A binder for this site on threonylcarbamoyl-AMP synthase from Gammaproteobacteria faces a mixed chemical problem: it must cover exposed prolines, aromatic rings and aliphatic side chains while accommodating the charged and polar groups around them. All structures and binding changes described here are computed, and none is measured at the bench.

Target sequence: MAAAPEVPVWSAISAAASCLRQGGVLAYPTEAVWGVGCDPFNPIAVARLLRIKQRDPAKGVILIAGHQRQLKPWLAPLEDEQRALLDDSWPGPHTWLVPDPERQAPTWIRGQHGSVALRVTDHPLVVALCEAFGGPIVSTSANLAGQPSAMNLREAQRALGDRPDGFLDGPTGGRTQPSQIRDLMSGDTVRAG

Starting binder sequence: MDEIIKDLVKDEPEEFQEAMESVIKIKLVDYRDKHGPLSEADIRRLSRIYVPEFMAEAKRRAR

A model of the two together, with the target as the first chain:
């Protein structure tokens, strides 16, 4: 067998967080499916992730956080009405398109939009990962374009192969559906949950 | 558009070229959607603006 590099599988949150801080692409479980993510402020990491996913950069990507305080740059300027909507839905399986007029999100995250897709999760493993990393993380499904989402480590490994820099082993959160996406200012549902 | 962008970024640091292409394309698509179809000359002119903007943003974010 050739001496090809083996992609690590970690059980320790600190190792996965170190991968993210070093600009790595990490596969990890989320509420419903396995995801793949990276440091949102590292353009090289995001470009690698988008290439793996074959995702159009113009579409933007979701940022997932373990607590609202990690999203403060986008939440602090909101009016009380918008804050109440977020408080009623988070933590939970709800993604909101939140205005980003001051361009707090990089172009490679926001895409073509004037808003950024944000979610605060209650999945304990992802909460711990975001806390150990020190901020929000890119969240995309752990699959190649046109393929089903991975539901466990074996499926994620099969789907992604040696493309990510590591896998964080653990259970999904037990949900069966992806998060709902709503526009914060209009209230419109963009994707039903 | 992609081939023009690729040509424009080829002399930039290799590790940034892929990310730069992605961001420049986002910016060009946004401009086109707001202002109408872009000529090849428009694409080249705008991309020359967006390359240094990308590098400044990447440097700012690296801290």
């Amino acid at each position: 067998m050739a001496a090809a590099p083996e992609v690590p599988v970690w059980s320790a949150i600190s190792a996965a967080a170190s991968c993210l801080r070093q600009g790595g692409v990490l596969a990890y479980p989320t509420e419903a499916v396995w995801g793949v993510g990276c440091d949102p402020f590292n353009p090289i990491a995001v470009a690698r992730l988008l290439r793996i996913k074959q995702r159009d950069p113009a579409k933007g990507v979701i940022l997932i956080a373990g607590h609202q305080r990690q999203l403060k740059p986008w939440l602090a300027p909101l009016e009380d009405e918008q804050r109440a909507l977020l408080d009623d839905s988070w933590p939970g399986p709800h993604t909101w398109l939140v205005p980003d007029p001051e361009r707090q999100a990089p172009t490679w995250i926001r895409g073509q939009h004037g808003s950024v897709a944000l979610r605060v999760t209650d999945h304990p493993l992802v909460v711990a990962l975001c806390e150990a990393f020190g901020g929000p993380i890119v969240s995309t499904s752990a699959n190649l374009a046109g393929q089903p989402s991975a539901m466990n480590l074996r499926e994620a490994q099969r789907a992604l192969g040696d493309r990510p820099d590591g896998f964080l082993d653990g259970p999904t959160g037990g949900r069966t559906q992806p998060s709902q996406i709503r526009d914060l200012m209009s209230g419109d549902t963009v994707r039903a949950g | 558009m992609d081939e023009i962008i690729k040509d424009l970024v080829k002399d930039e640091p290799e590790e940034f070229q892929e990310a730069m292409e992605s961001v420049i394309k986002i910016k060009l698509v946004d401009y086109r959607d707001k202002h109408g179809p872009l000529s090849e000359a428009d694409i080249r002119r705008l991309s020359r603006i967006y390359v240094p903007e990308f590098m400044a943003e990447a440097k700012r974010r690296a801290r």

The 63-residue minibinder meets the target with its second and third helices. The second runs past target Pro43, Ile44, Pro57 and Thr107, and its Glu18 forms a salt bridge with target Arg51. The third gathers around target Pro106 and Trp108.

The first mutant changes binder Glu57 to Asp, and predicted affinity is much higher. From the third helix, glutamate rests against target Pro106 and Trp108 and hydrogen-bonds to Thr107. The shorter aspartate only grazes the two rings and loses those hydrogen bonds, while binder Asp33 loses its bond to target Gln112. The contacts do not explain the gain. Asp57 is carried forward.

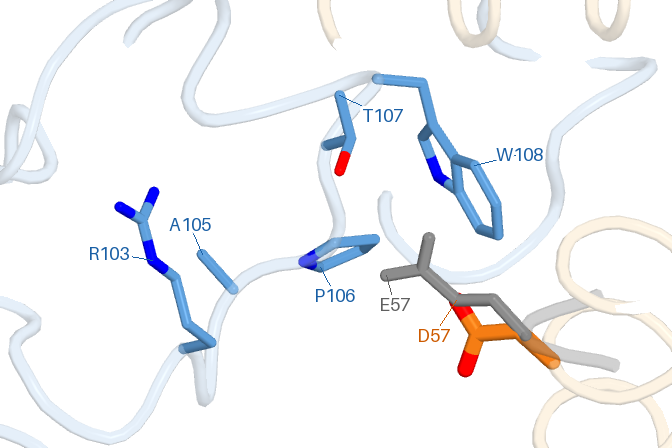
Glu57 to Asp, with the old side chain gray, the new one orange, and target residues including Pro106, Thr107 and Trp108 blue. Only one of the repeated predictions is pictured each time, with dashes for its possible hydrogen bonds; the description keeps to bonds found in a majority of the models.

Mutating Glu15 to Gly in the binder's second helix weakens the modelled interaction. Glutamate leans on target Ile44, which glycine hardly reaches. The lost contact may be the cost, along with glycine's tendency to loosen helices.

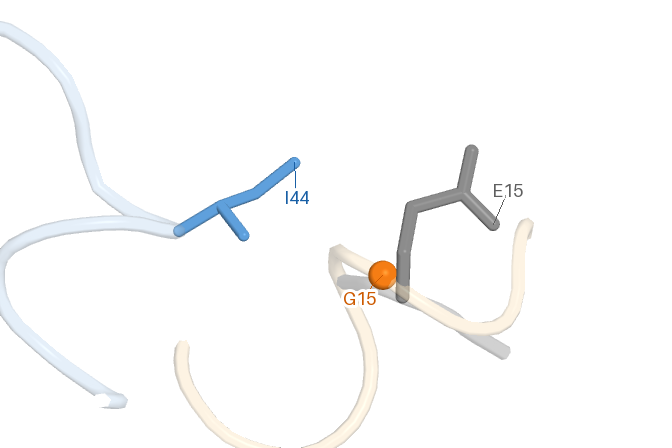
Glu15 to Gly beside target Ile44.

Binder Asp57 to Met comes out far behind in the prediction. Aspartate sits at the edge of target Pro106 and Trp108, but with methionine the binder cannot be placed reliably, so there are no new contacts to read. Since glutamate also trails aspartate, a short side chain may suit this position.

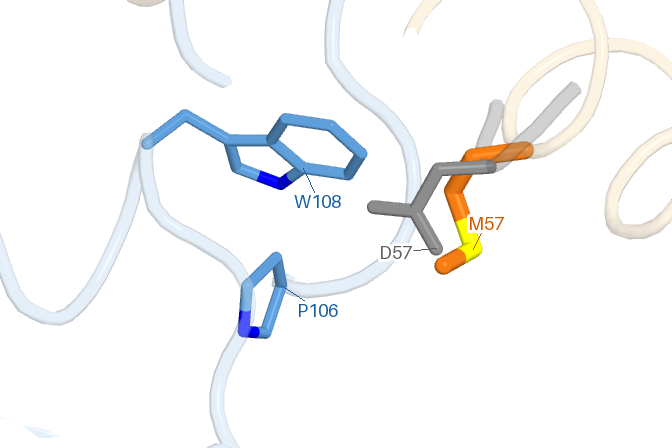
Asp57 to Met, laid onto the earlier pose, near target Pro106 and Trp108.

With binder Glu15 changed to Ile, predicted affinity is much lower. Isoleucine might seem a natural partner for target Ile44, which the glutamate touches, yet no dependable binding arrangement emerges. A hydrophobic neighbour does not guarantee that a hydrophobic mutation helps.

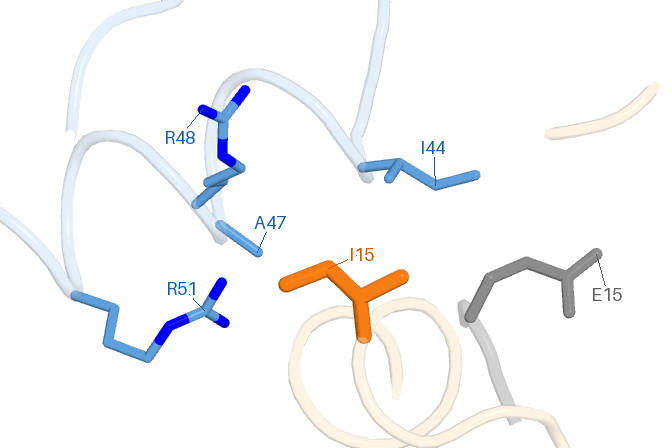
Glu15 to Ile, overlaid on the earlier pose, with target Ile44, Ala47, Arg48 and Arg51.

Phe54 to Met, in the binder's third helix, is predicted to destabilize the complex severely. The phenyl ring lies against target Pro43 and Trp108, and without it the binder's placement becomes uncertain. A flexible chain probably cannot replace a flat, rigid face against those rings.

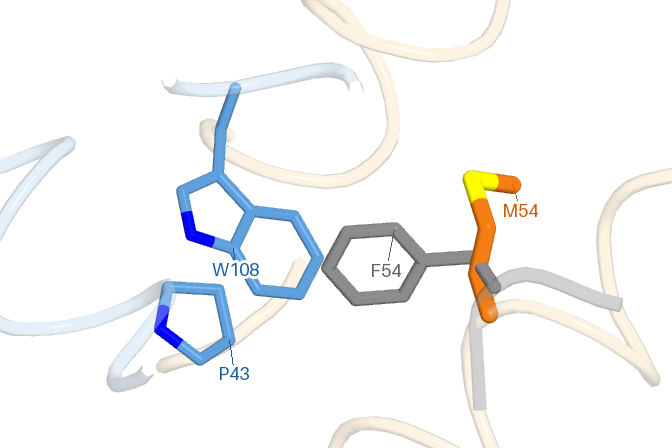
Phe54 to Met, superimposed on the earlier pose, beside target Pro43 and Trp108.

Further along that helix, Arg61 to Phe strengthens the modelled interaction. Arginine contacts target Phe41, Pro106 and Trp108. Phenylalanine keeps these and adds Gln104 and Ala105, while binder Asp57 settles against target Trp108. An uncharged ring plausibly suits this largely nonpolar patch. Phe61 joins Asp57 in the best design so far.

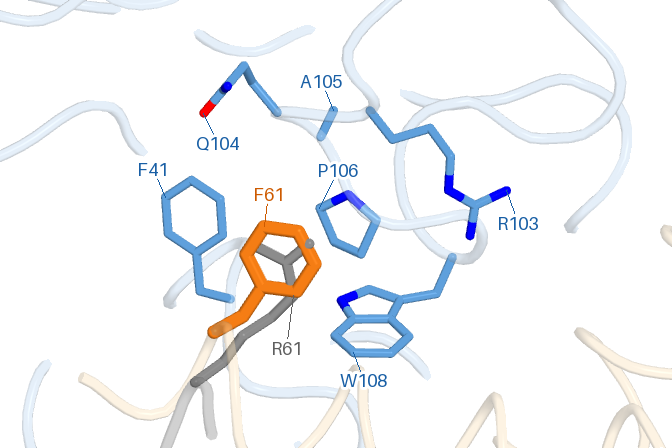
Arg61 to Phe among target Phe41, Gln104, Ala105, Pro106 and Trp108.

Changing binder Phe54 to Tyr lowers predicted affinity sharply. The ring that meets target Pro43 and Trp108 gains only a hydroxyl, yet the complex can no longer be modelled with confidence. The hydroxyl may lack either room or a hydrogen-bonding partner.

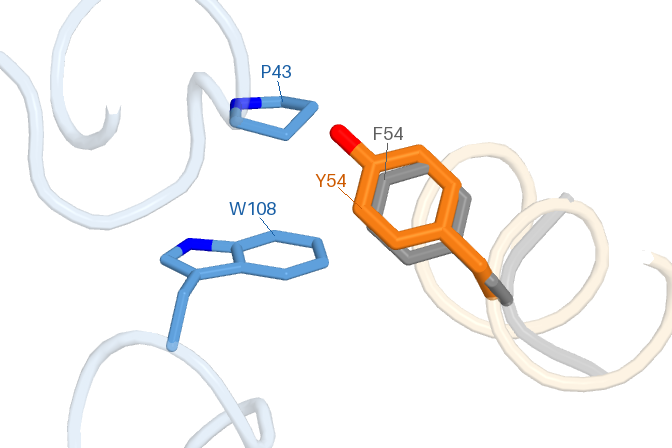
Phe54 to Tyr next to target Pro43 and Trp108.

A double mutant in the binder's second helix, Ile26 to Met with Asp30 to Tyr, comes out behind in the prediction. Isoleucine nestles among target Pro57, Ala58, Thr107, Gly111 and Gln112, whereas methionine meets Leu50 instead. Tyrosine reaches target Gln112 and His113, where aspartate had no steady partner. The binder shifts, and its Ala19 moves from target Pro43 to Ile44. The loss cannot be assigned to either mutation alone.

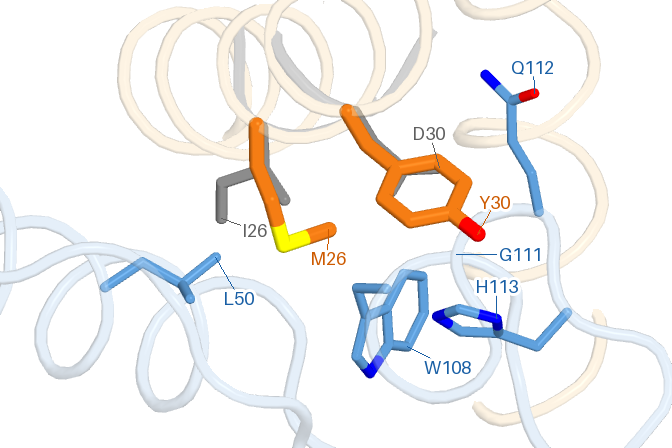
Ile26 to Met and Asp30 to Tyr, with the old binder laid onto the new pose, near target Leu50, Gln112 and His113.

Pairing Ala19 to Val with Ile26 to Thr in the same helix makes the modelled interaction much weaker. Valine meets target Ala47 in place of Pro43, and threonine merely brushes target Ala58. The binder moves, and its Phe61 parts from target Trp108. Extra bulk at position 19, polarity at position 26, or both could be responsible.

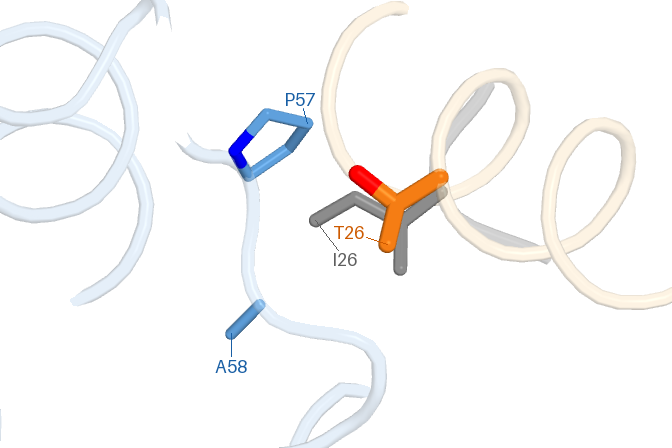
Ile26 to Thr, with the old binder overlaid on the new pose, beside target Pro57 and Ala58.

On its own, binder Ile26 to Ser is predicted to destabilize the complex. Serine trades isoleucine's broad contacts for target Leu50 as the binder shifts, and new hydrogen bonds from binder Lys27 to target Thr107 apparently do not compensate. Every mutant lacking Ile26 sits differently, which suggests that its branched, nonpolar shape holds the helix in place.

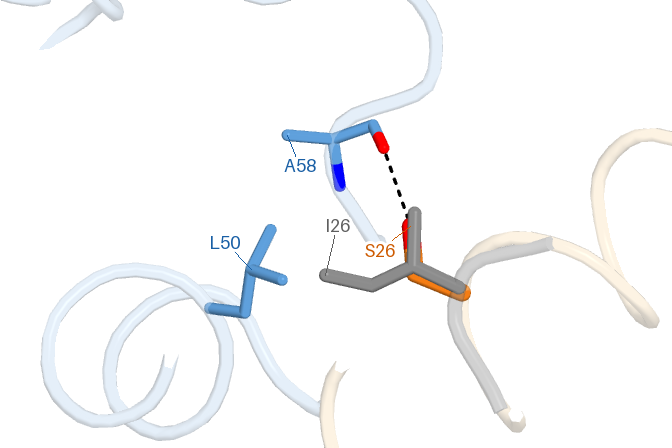
Ile26 to Ser, with the old binder superimposed on the new pose, near target Leu50 and Ala58.

Predicted affinity falls steeply when binder Phe61 is mutated to Trp. Tryptophan still touches target Phe41, Ala105, Pro106 and Trp108, losing only Gln104. That difference hardly explains so large a drop, though the bigger ring may fit less comfortably.

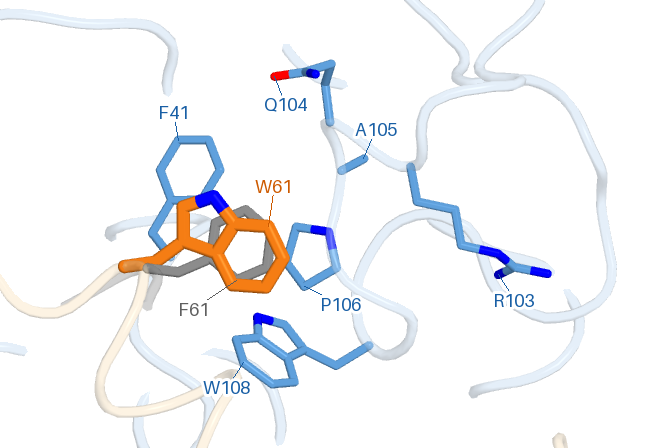
Phe61 to Trp among target Phe41, Gln104, Ala105, Pro106 and Trp108.

Val23 to Leu, in the binder's second helix, ends up far behind in the prediction. Valine sits against target Thr107 and Trp108. Leucine keeps Trp108 but turns to Pro43, Val46 and Ala47, and the shifted binder's Phe16 leaves target Pro43 and Ile44. Leucine seems to gain its local contacts at the expense of the wider interface.

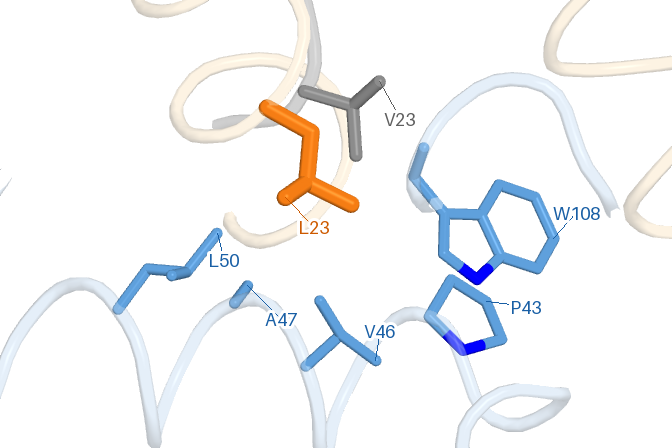
Val23 to Leu, with the old binder laid onto the new pose, among target Pro43, Val46, Ala47 and Trp108.

Binder Val23 to Phe leaves predicted affinity essentially unchanged. The ring keeps target Thr107 but not Trp108. Binder Val29 replaces Ile26 against target Ala58, binder Asp33 regains its hydrogen bond to target Gln112, and binder Phe16 leaves target Pro43. Gains and losses appear to cancel, so size alone is unlikely to explain the leucine result. The best design so far keeps Val23.

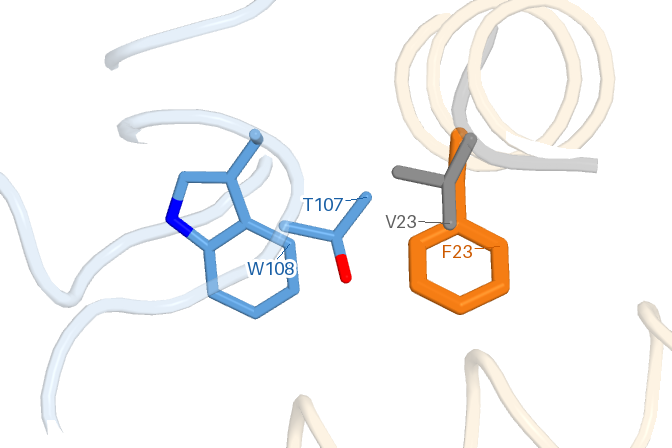
Val23 to Phe beside target Thr107 and Trp108.

Mutating binder Glu15 to Thr comes out about level in the prediction. Threonine retains the contact with target Ile44 and hydrogen-bonds to Arg51, while binder Glu18 loses its packing against target Ala47 and Arg51. Taken with glycine and isoleucine, this suggests a preference for a polar side chain that still reaches target Ile44. Glu15 stays.

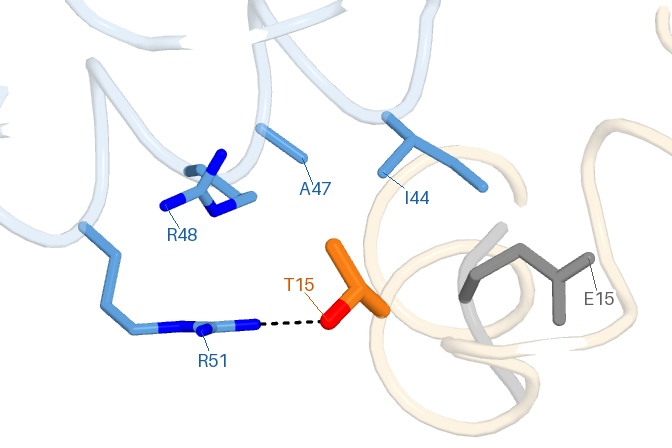
Glu15 to Thr, with the old binder overlaid on the new pose, near target Ile44 and Arg51.

Combining Ser22 to Val with Val23 to Phe in the binder's second helix is predicted to stabilize the complex. Serine touches only target Pro57, whereas valine also reaches Ala47 and Leu50. Binder Phe23 now holds both target Thr107 and Trp108, as Val23 did. Binder Val29 and Asp33 again engage target Ala58 and Gln112, although binder Glu15 leaves target Ile44. Because Phe23 alone is neutral, the gain probably depends on Val22 covering a nonpolar patch, possibly with help from its neighbour. Both mutations are kept.

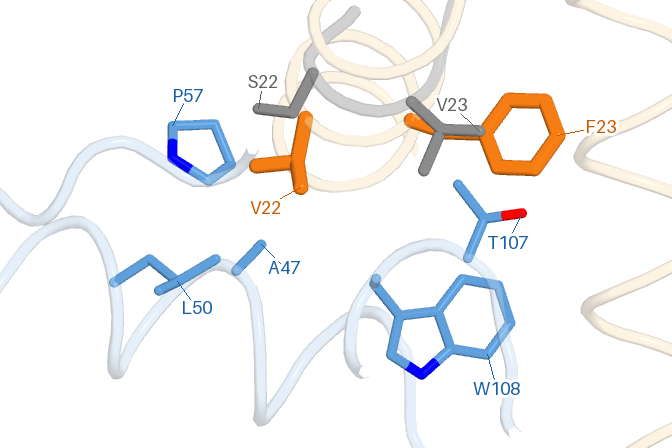
Ser22 to Val and Val23 to Phe with target Ala47, Leu50, Pro57, Thr107 and Trp108.

The best design overall carries Val22, Phe23, Asp57 and Phe61. Its interface is modelled with confidence, and its predicted affinity is much higher than that of the starting binder.

Final binder sequence: MDEIIKDLVKDEPEEFQEAMEVFIKIKLVDYRDKHGPLSEADIRRLSRIYVPEFMADAKRFAR

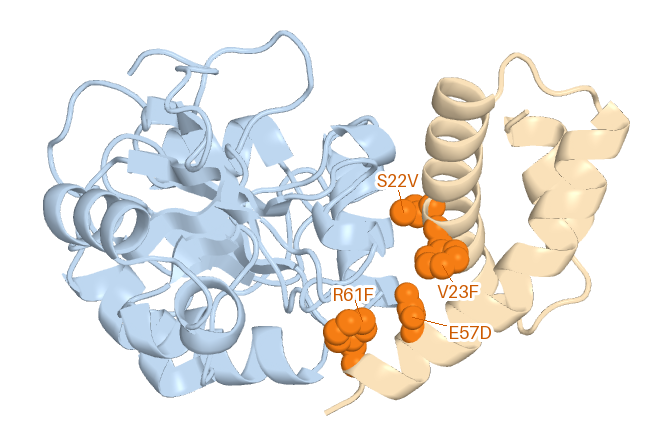
The whole final complex, with the target pale blue, the binder pale orange and the side chains that differ from the start as orange spheres.

Against this target, the predictions favor a closely fitted nonpolar core with a polar rim. On the binder's third helix, they favor phenylalanine at 54 and 61 around target Trp108, with a short aspartate at 57. On the second, they favor valine at 22 facing target Ala47, Leu50 and Pro57, paired with phenylalanine at 23, and isoleucine at 26 between target Pro57 and Thr107. At the rim, binder position 15 accepts glutamate or threonine, and the best model has salt bridges from binder Glu18 and Arg63 to target Arg51 and Asp39 respectively, though no mutant probes these directly.

The predictions disfavor glycine or isoleucine at binder position 15, leucine at 23, serine at 26, methionine or tyrosine at 54, methionine at 57 and tryptophan at 61. They also disfavor mutations that shift the binder on the target, even when new contacts form.